A methionine on a loop, two residues along from a cysteine, marks this site on a bacterial putative zinc ribbon domain-containing protein. Nearby helices add aromatic and acidic side chains.

The target sequence is: MEKQFCQSCGMPMDTPELFGTNADGSKNEDYCTYCFKDGKFTQDVTMDEMIDVCLEHLDEFNKDSEKKVTADEAKTMMKEYFPTLKRWKK

The starting design, a helical minibinder of 90 residues, is: NEKMKRKIFIVAKIKQTFLEMLLKKMEDEKIKKEMEERGLAISAEIIKLMFEGKDLKKVLKKYRKKMNKLLEELSKLVKEEQKRNGKPPQ

This is the structural model for those sequences.
Amino acid sequence: MEKQFCQSCGMPMDTPELFGTNADGSKNEDYCTYCFKDGKFTQDVTMDEMIDVCLEHLDEFNKDSEKKVTADEAKTMMKEYFPTLKRWKK
Amino acid sequence: NEKMKRKIFIVAKIKQTFLEMLLKKMEDEKIKKEMEERGLAISAEIIKLMFEGKDLKKVLKKYRKKMNKLLEELSKLVKEEQKRNGKPPQ
Repeated sequence: MEKQFCQSCGMPMDTPELFGTNADGSKNEDYCTYCFKDGKFTQDVTMDEMIDVCLEHLDEFNKDSEKKVTADEAKTMMKEYFPTLKRWKK
Repeated sequence: NEKMKRKIFIVAKIKQTFLEMLLKKMEDEKIKKEMEERGLAISAEIIKLMFEGKDLKKVLKKYRKKMNKLLEELSKLVKEEQKRNGKPPQ
């Protein structure tokens, strides 16, 4: 089975249970079940808003890490990575 | 329960972003493949545990620990490779 990545959040989708659902109930192969249900994104946000949400949880990301990442570093990396995903491409 | 699942996905978005950015910097294709496979395996395990109804706080903690270790190892390897390829005098 070819590996696929959610084009909204970047998580791998290696089993059909992880695929999102279209409006007609069929599986969506571009987005995972946590990002896409019934033909709609579960969060109706812009890319910048999604990045801000992620930055609010940066402390959770840094927990148990010896090297802390600053908010500026995380923001820069997400602004570079997210546009490679289909949902966020211009 | 849904709130905790969202938190896990947000943390995963950040960690996946860092993994992909470090992989882009790594030139050694064997190391890139190994680290990418480890990241996929970690993500798949966490998603499976979430589907099984496991304690989501423990799932998040396990994910953080495994991904932090992977990211730290890859970051060190990238720095060592850049130092070798840059070959300036110390």

Every structure and every verdict on binding here comes from computation, not experiment. Each variant is built on the current lead, initially the starting design, and compared with it.

What happens with I to R at position 10 and T to I at position 17, both in the binder's first helix?

The prediction is about level, and neither substitution is kept. R10 hydrogen-bonds to target H57 but gives up the isoleucine's packing against V53 and C54. I17 keeps target Y81 and trades M77 and M78 for F82, while binder I14 shifts from target C54 to H57. Gains and losses may offset each other.

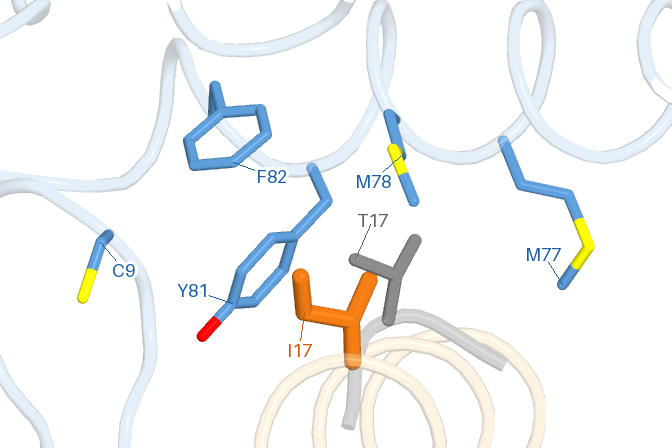
T to I at position 17, with the old side chain gray, the new one orange, and target residues including M77, M78, Y81 and F82 blue. The close-ups each come from a single predicted structure, whose polar contacts are dashed; the text goes by what most predictions agree on, which may be fewer bonds.

How does K to V at position 13, in the same helix, fare?

The modelled interface improves, and this variant becomes the current lead. The lysine lies against target C9, M50 and C54; valine keeps both cysteines and meets F82 in place of M50. These neighbours are nonpolar, so a compact hydrophobic side chain probably avoids the cost of partly burying a charge.

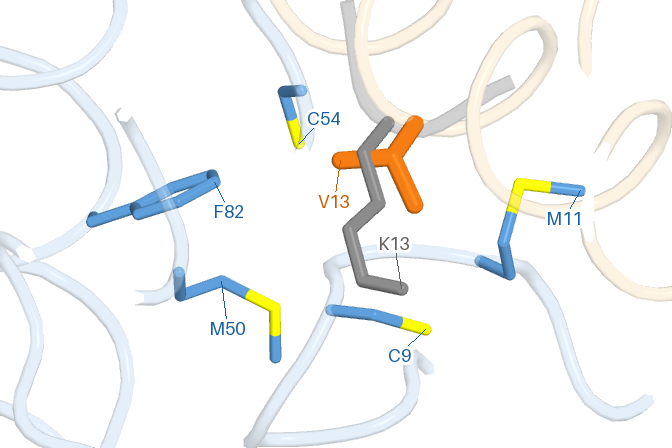
K to V at position 13, among target C9, M50, C54 and F82.

What about A to M at position 12 together with F to Q at position 18?

The pair comes out ahead in the prediction, and both first-helix substitutions are carried forward. The contacts do not readily explain why. M12 loses the alanine's steady contact with target M11, and Q18 retains only target M77, where phenylalanine also reaches F61, V69 and A74. Farther off, binder N68 hydrogen-bonds to target S65 instead of the D64 backbone. Neither substitution can be credited alone.

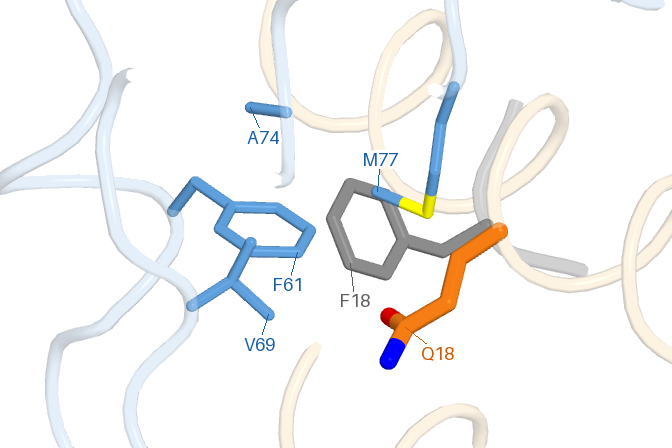
F to Q at position 18, with target F61, V69, A74 and M77.

Does E to V at position 20 make a difference?

The modelled interface holds steady, so E20 stays. Both side chains rest against target Y81 from the first helix, which suggests that this contact does not need the negative charge.

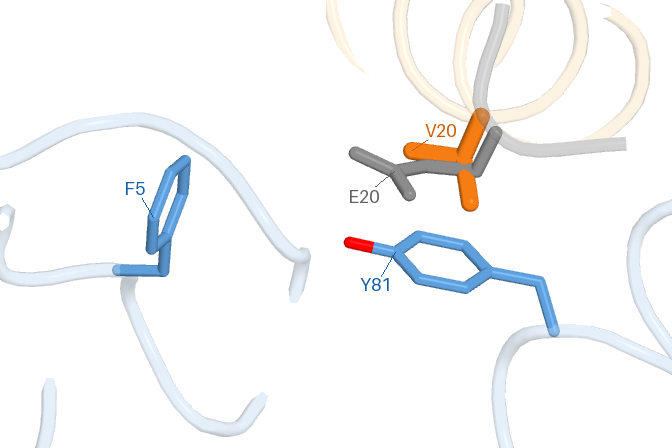
E to V at position 20, beside target F5 and Y81.

What comes of E to I at position 20 with K to A at position 33, the latter in the second helix?

This variant roughly ties with the current lead in the prediction and is set aside. Isoleucine preserves the contact with target Y81, and position 33 has no steady partner before or after. A salt bridge appears between binder E36 and target K3, without evident net benefit.

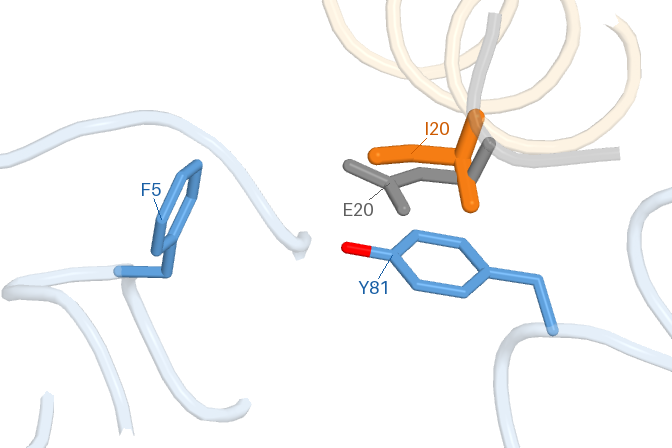
E to I at position 20, beside target F5 and Y81.

How does the prediction respond to K to E at position 33?

It hardly moves, and the lysine remains. Neither side chain engages the target consistently, a likely reason why even a charge reversal is tolerated at this second-helix position.

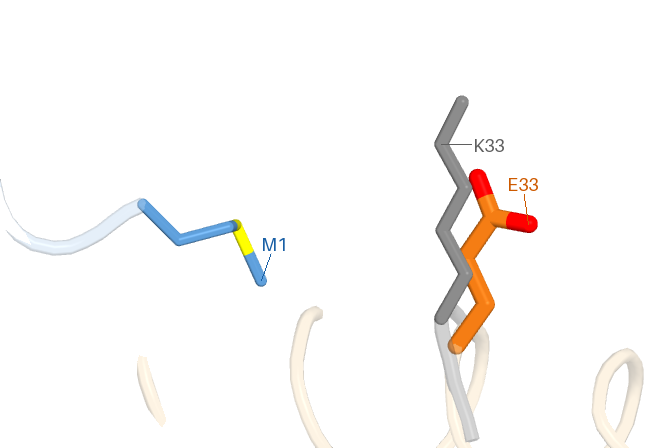
K to E at position 33, shown with target M1.

What follows from I to E at position 14 and E to G at position 20?

The modelled interface deteriorates sharply, and both are dropped. In the current lead, I14 sits against target C54 and F61, and E20 against target Y81; the variant cannot be placed reliably on the target at all. A carboxylate among nonpolar residues could be costly, and glycine could loosen the first helix, but the two effects cannot be separated here.

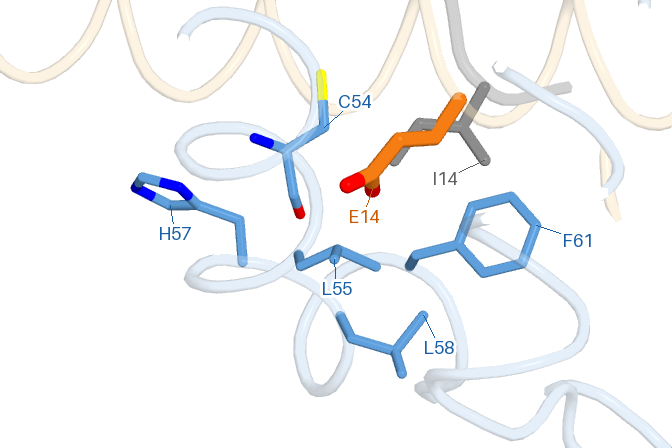
I to E at position 14, with target C54, H57, L58 and F61.

Where does E to F at position 2 leave the design?

It ends up about even in the prediction, and E2 is retained. Neither residue makes lasting contact from the start of the first helix, so the aromatic ring seems to have nothing to cover. Binder K7 picks up target H57, to little apparent effect.

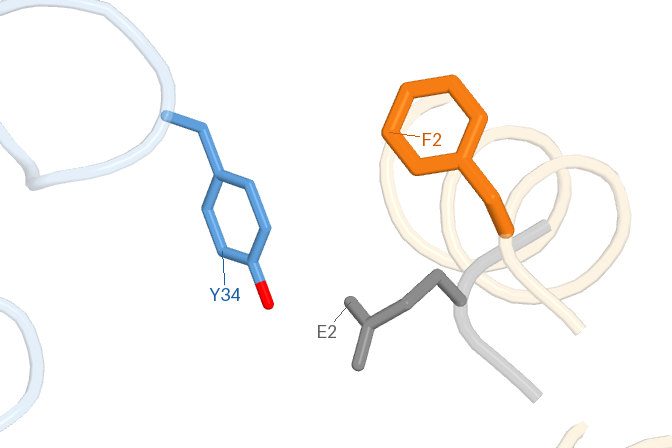
E to F at position 2, shown with target Y34.

What does T to I at position 17 do on its own?

It comes out behind in the prediction, so threonine stays. Isoleucine holds on to target M77 and Y81 but exchanges M78 for F82, while binder V13 loses its own contact with F82. The larger side chain may crowd its neighbour one helical turn away. That could fit the level result earlier, when position 13 is still lysine, although the accompanying R10 clouds the comparison.

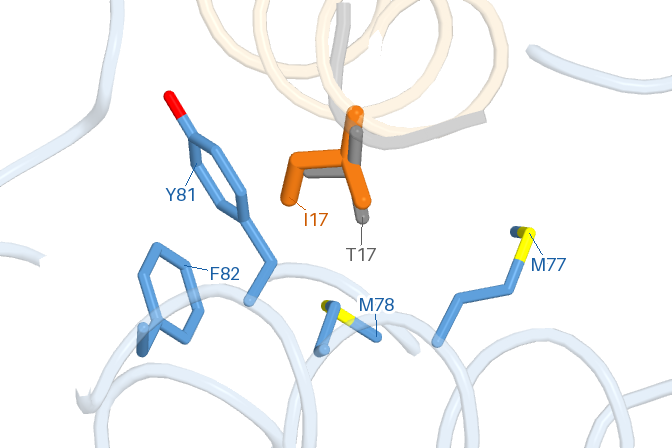
T to I at position 17, among target M77, M78, Y81 and F82.

How about R to H at position 6, early in the first helix?

The modelled interface is much the same, and the current lead stands. Arginine only grazes target Q43 and V53, and histidine is just as loosely engaged with those and H57. Contacts added elsewhere, including binder F9 with target C35, bring no clear advantage.

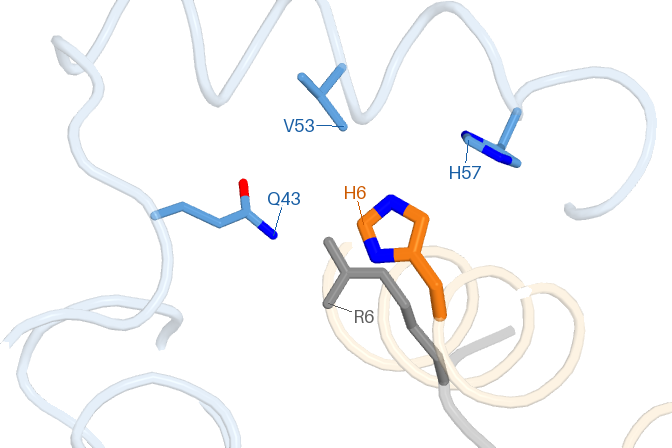
R to H at position 6, near target Q43, V53 and H57.

What is the effect of K to R at position 24?

The prediction shows little difference, and K24 is kept. This first-helix lysine forms a salt bridge with target E80, whereas arginine merely brushes E80, Y81 and T84. The bridge therefore seems to contribute little, as is common for charge pairs exposed to water.

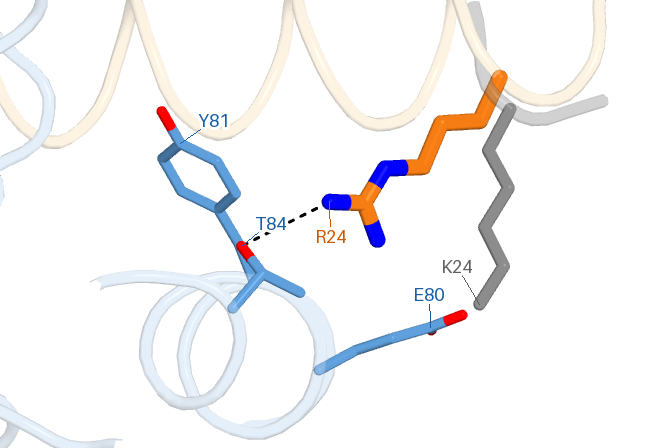
K to R at position 24, near target E80, Y81 and T84.

And K to R at position 15, in the middle of that helix?

The variant comes out far behind in the prediction and is discarded. Both residues lie against target F61, and arginine adds a hydrogen bond to target S65. Binder M12 and Q18 also gain contacts, with target M11 and F61 respectively, so the contacts leave the drop unexplained. Preserving charge does not guarantee a mild outcome.

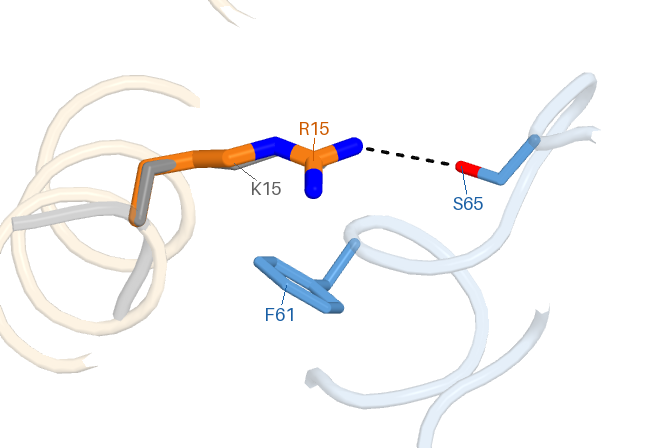
K to R at position 15, beside target F61 and S65.

How does I to M at position 14 turn out?

The modelled interface improves, and M14 joins the current lead. It maintains the isoleucine's contacts with target C54 and F61 and extends to L58 and M78. Methionine is longer, unbranched and flexible, which probably lets it fill this hydrophobic recess more completely.

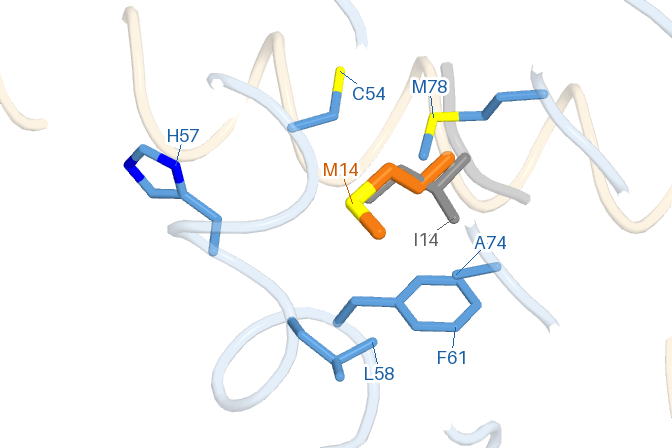
I to M at position 14, among target C54, L58, F61 and M78.

What does I to H at position 47 do in the second helix?

Histidine comes out ahead in the prediction and is carried forward. Isoleucine touches target M11 and L18, while histidine touches L18 and Y34. A flat, polar ring may suit the tyrosine's surroundings better. Binder R64, in the third helix, also gains a hydrogen bond to the backbone of target E60, so part of the effect could be indirect.

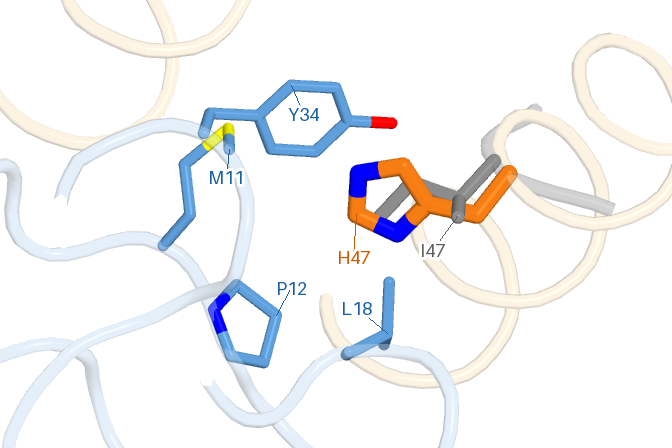
I to H at position 47, with target M11, P12, L18 and Y34.

How does K to I at position 24 compare?

The modelled interface is essentially unchanged, so the lysine stays. In the current lead, K24 has no lasting contact with the target, and isoleucine finds none either, so extra nonpolar surface probably goes unused this late in the first helix. The backbone of binder A44 gains a hydrogen bond to target D14, with no noticeable benefit.

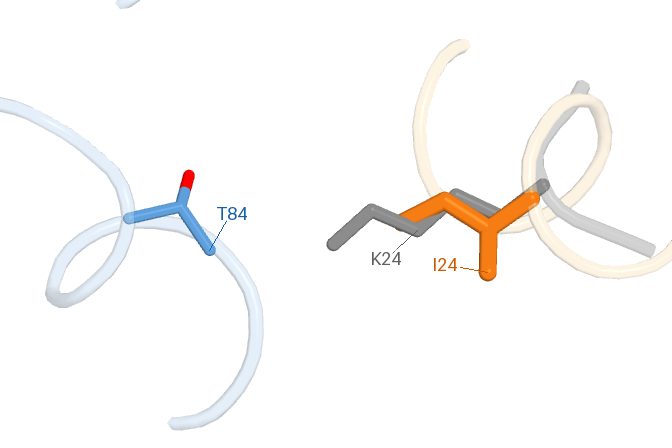
K to I at position 24, shown with target T84.

What results from R to K at position 6 combined with F to H at position 9?

With these first-helix substitutions the modelled interface improves, and both are kept. K6 has no steady partner where arginine makes glancing contacts, while H9 sits against target C9, M11 and Y34 just as phenylalanine does. The new contacts arise in the second helix, where binder A44 meets target D14 and binder H47 hydrogen-bonds to it. The binder may settle differently against this loop, but which substitution is responsible is unresolved.

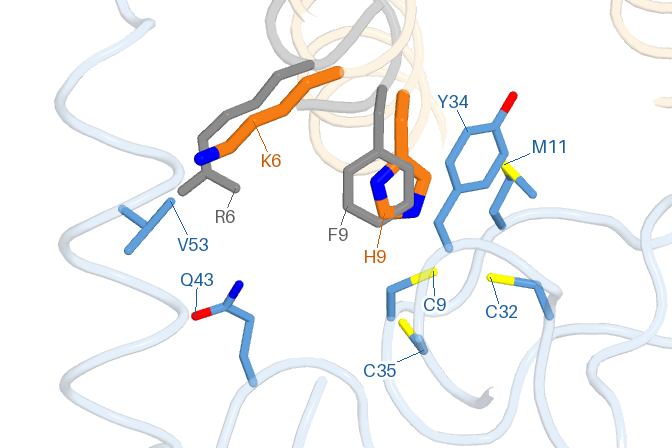
F to H at position 9 and R to K at position 6, with target C9, M11, Y34, Q43 and V53.

What happens with H to K at position 9 and H to V at position 47?

The modelled interface deteriorates, and both histidines stay. In the first helix, K9 keeps target C9 and Y34 but loses M11. In the second, V47 still touches target L18, but its side chain cannot hydrogen-bond to D14, and binder A44 loses D14 too. Either the missing ring at position 9 or the missing polar group at 47 could account for the decline.

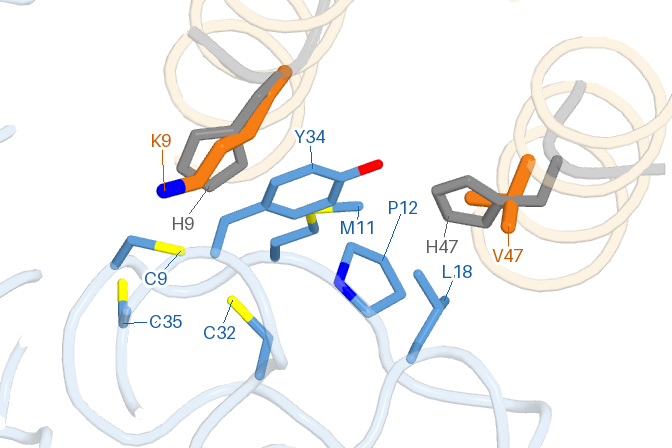
H to K at position 9 and H to V at position 47, with target C9, M11, L18 and Y34.

The best design overall is the current lead, which carries K6, H9, M12, V13, M14, Q18 and H47. It comes out far ahead of the starting design in the prediction, with a confidently modelled interface.

Its sequence is: NEKMKKKIHIVMVMKQTQLEMLLKKMEDEKIKKEMEERGLAISAEIHKLMFEGKDLKKVLKKYRKKMNKLLEELSKLVKEEQKRNGKPPQ

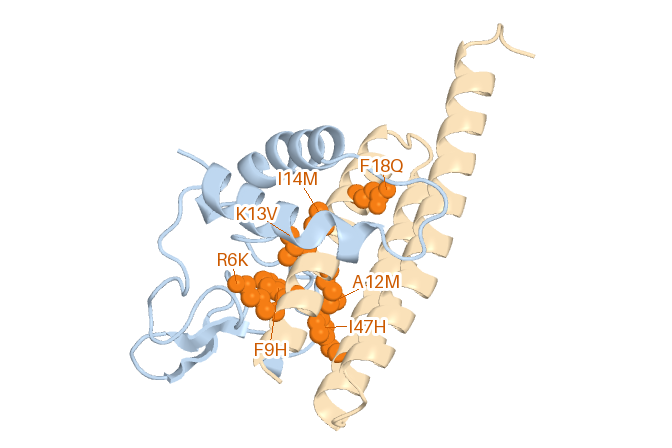
The whole final complex, with the target pale blue, the binder pale orange, and side chains that differ from the start as orange spheres.

What does this target want from a binder?

The predictions favor a first helix with a largely nonpolar face at the centre of the interface. That means a compact hydrophobic residue at position 13 against target C9 and F82, a long, flexible one at 14 among target C54, L58, F61 and M78, and a modestly sized threonine at 17. Binder I10 and M21 extend this face, and lysine is preferred at 15, beside target F61.

Toward the target's M11 loop, the favored design has a ring at position 9 and a polar ring at 47 that can hydrogen-bond to target D14, with binder L40 and F51 adding nonpolar cover. In the third helix, binder R64 pairs with target E60 and D64. These last three binder positions are not varied, so their needs are inferred from contacts alone.

The predictions argue against arginine at 15, isoleucine at 17 alongside V13, glutamate at 14 combined with glycine at 20, and lysine at 9 combined with valine at 47. They show little to gain from the substitutions tried at positions 2, 24 and 33, or from a branched hydrophobic side chain at 20.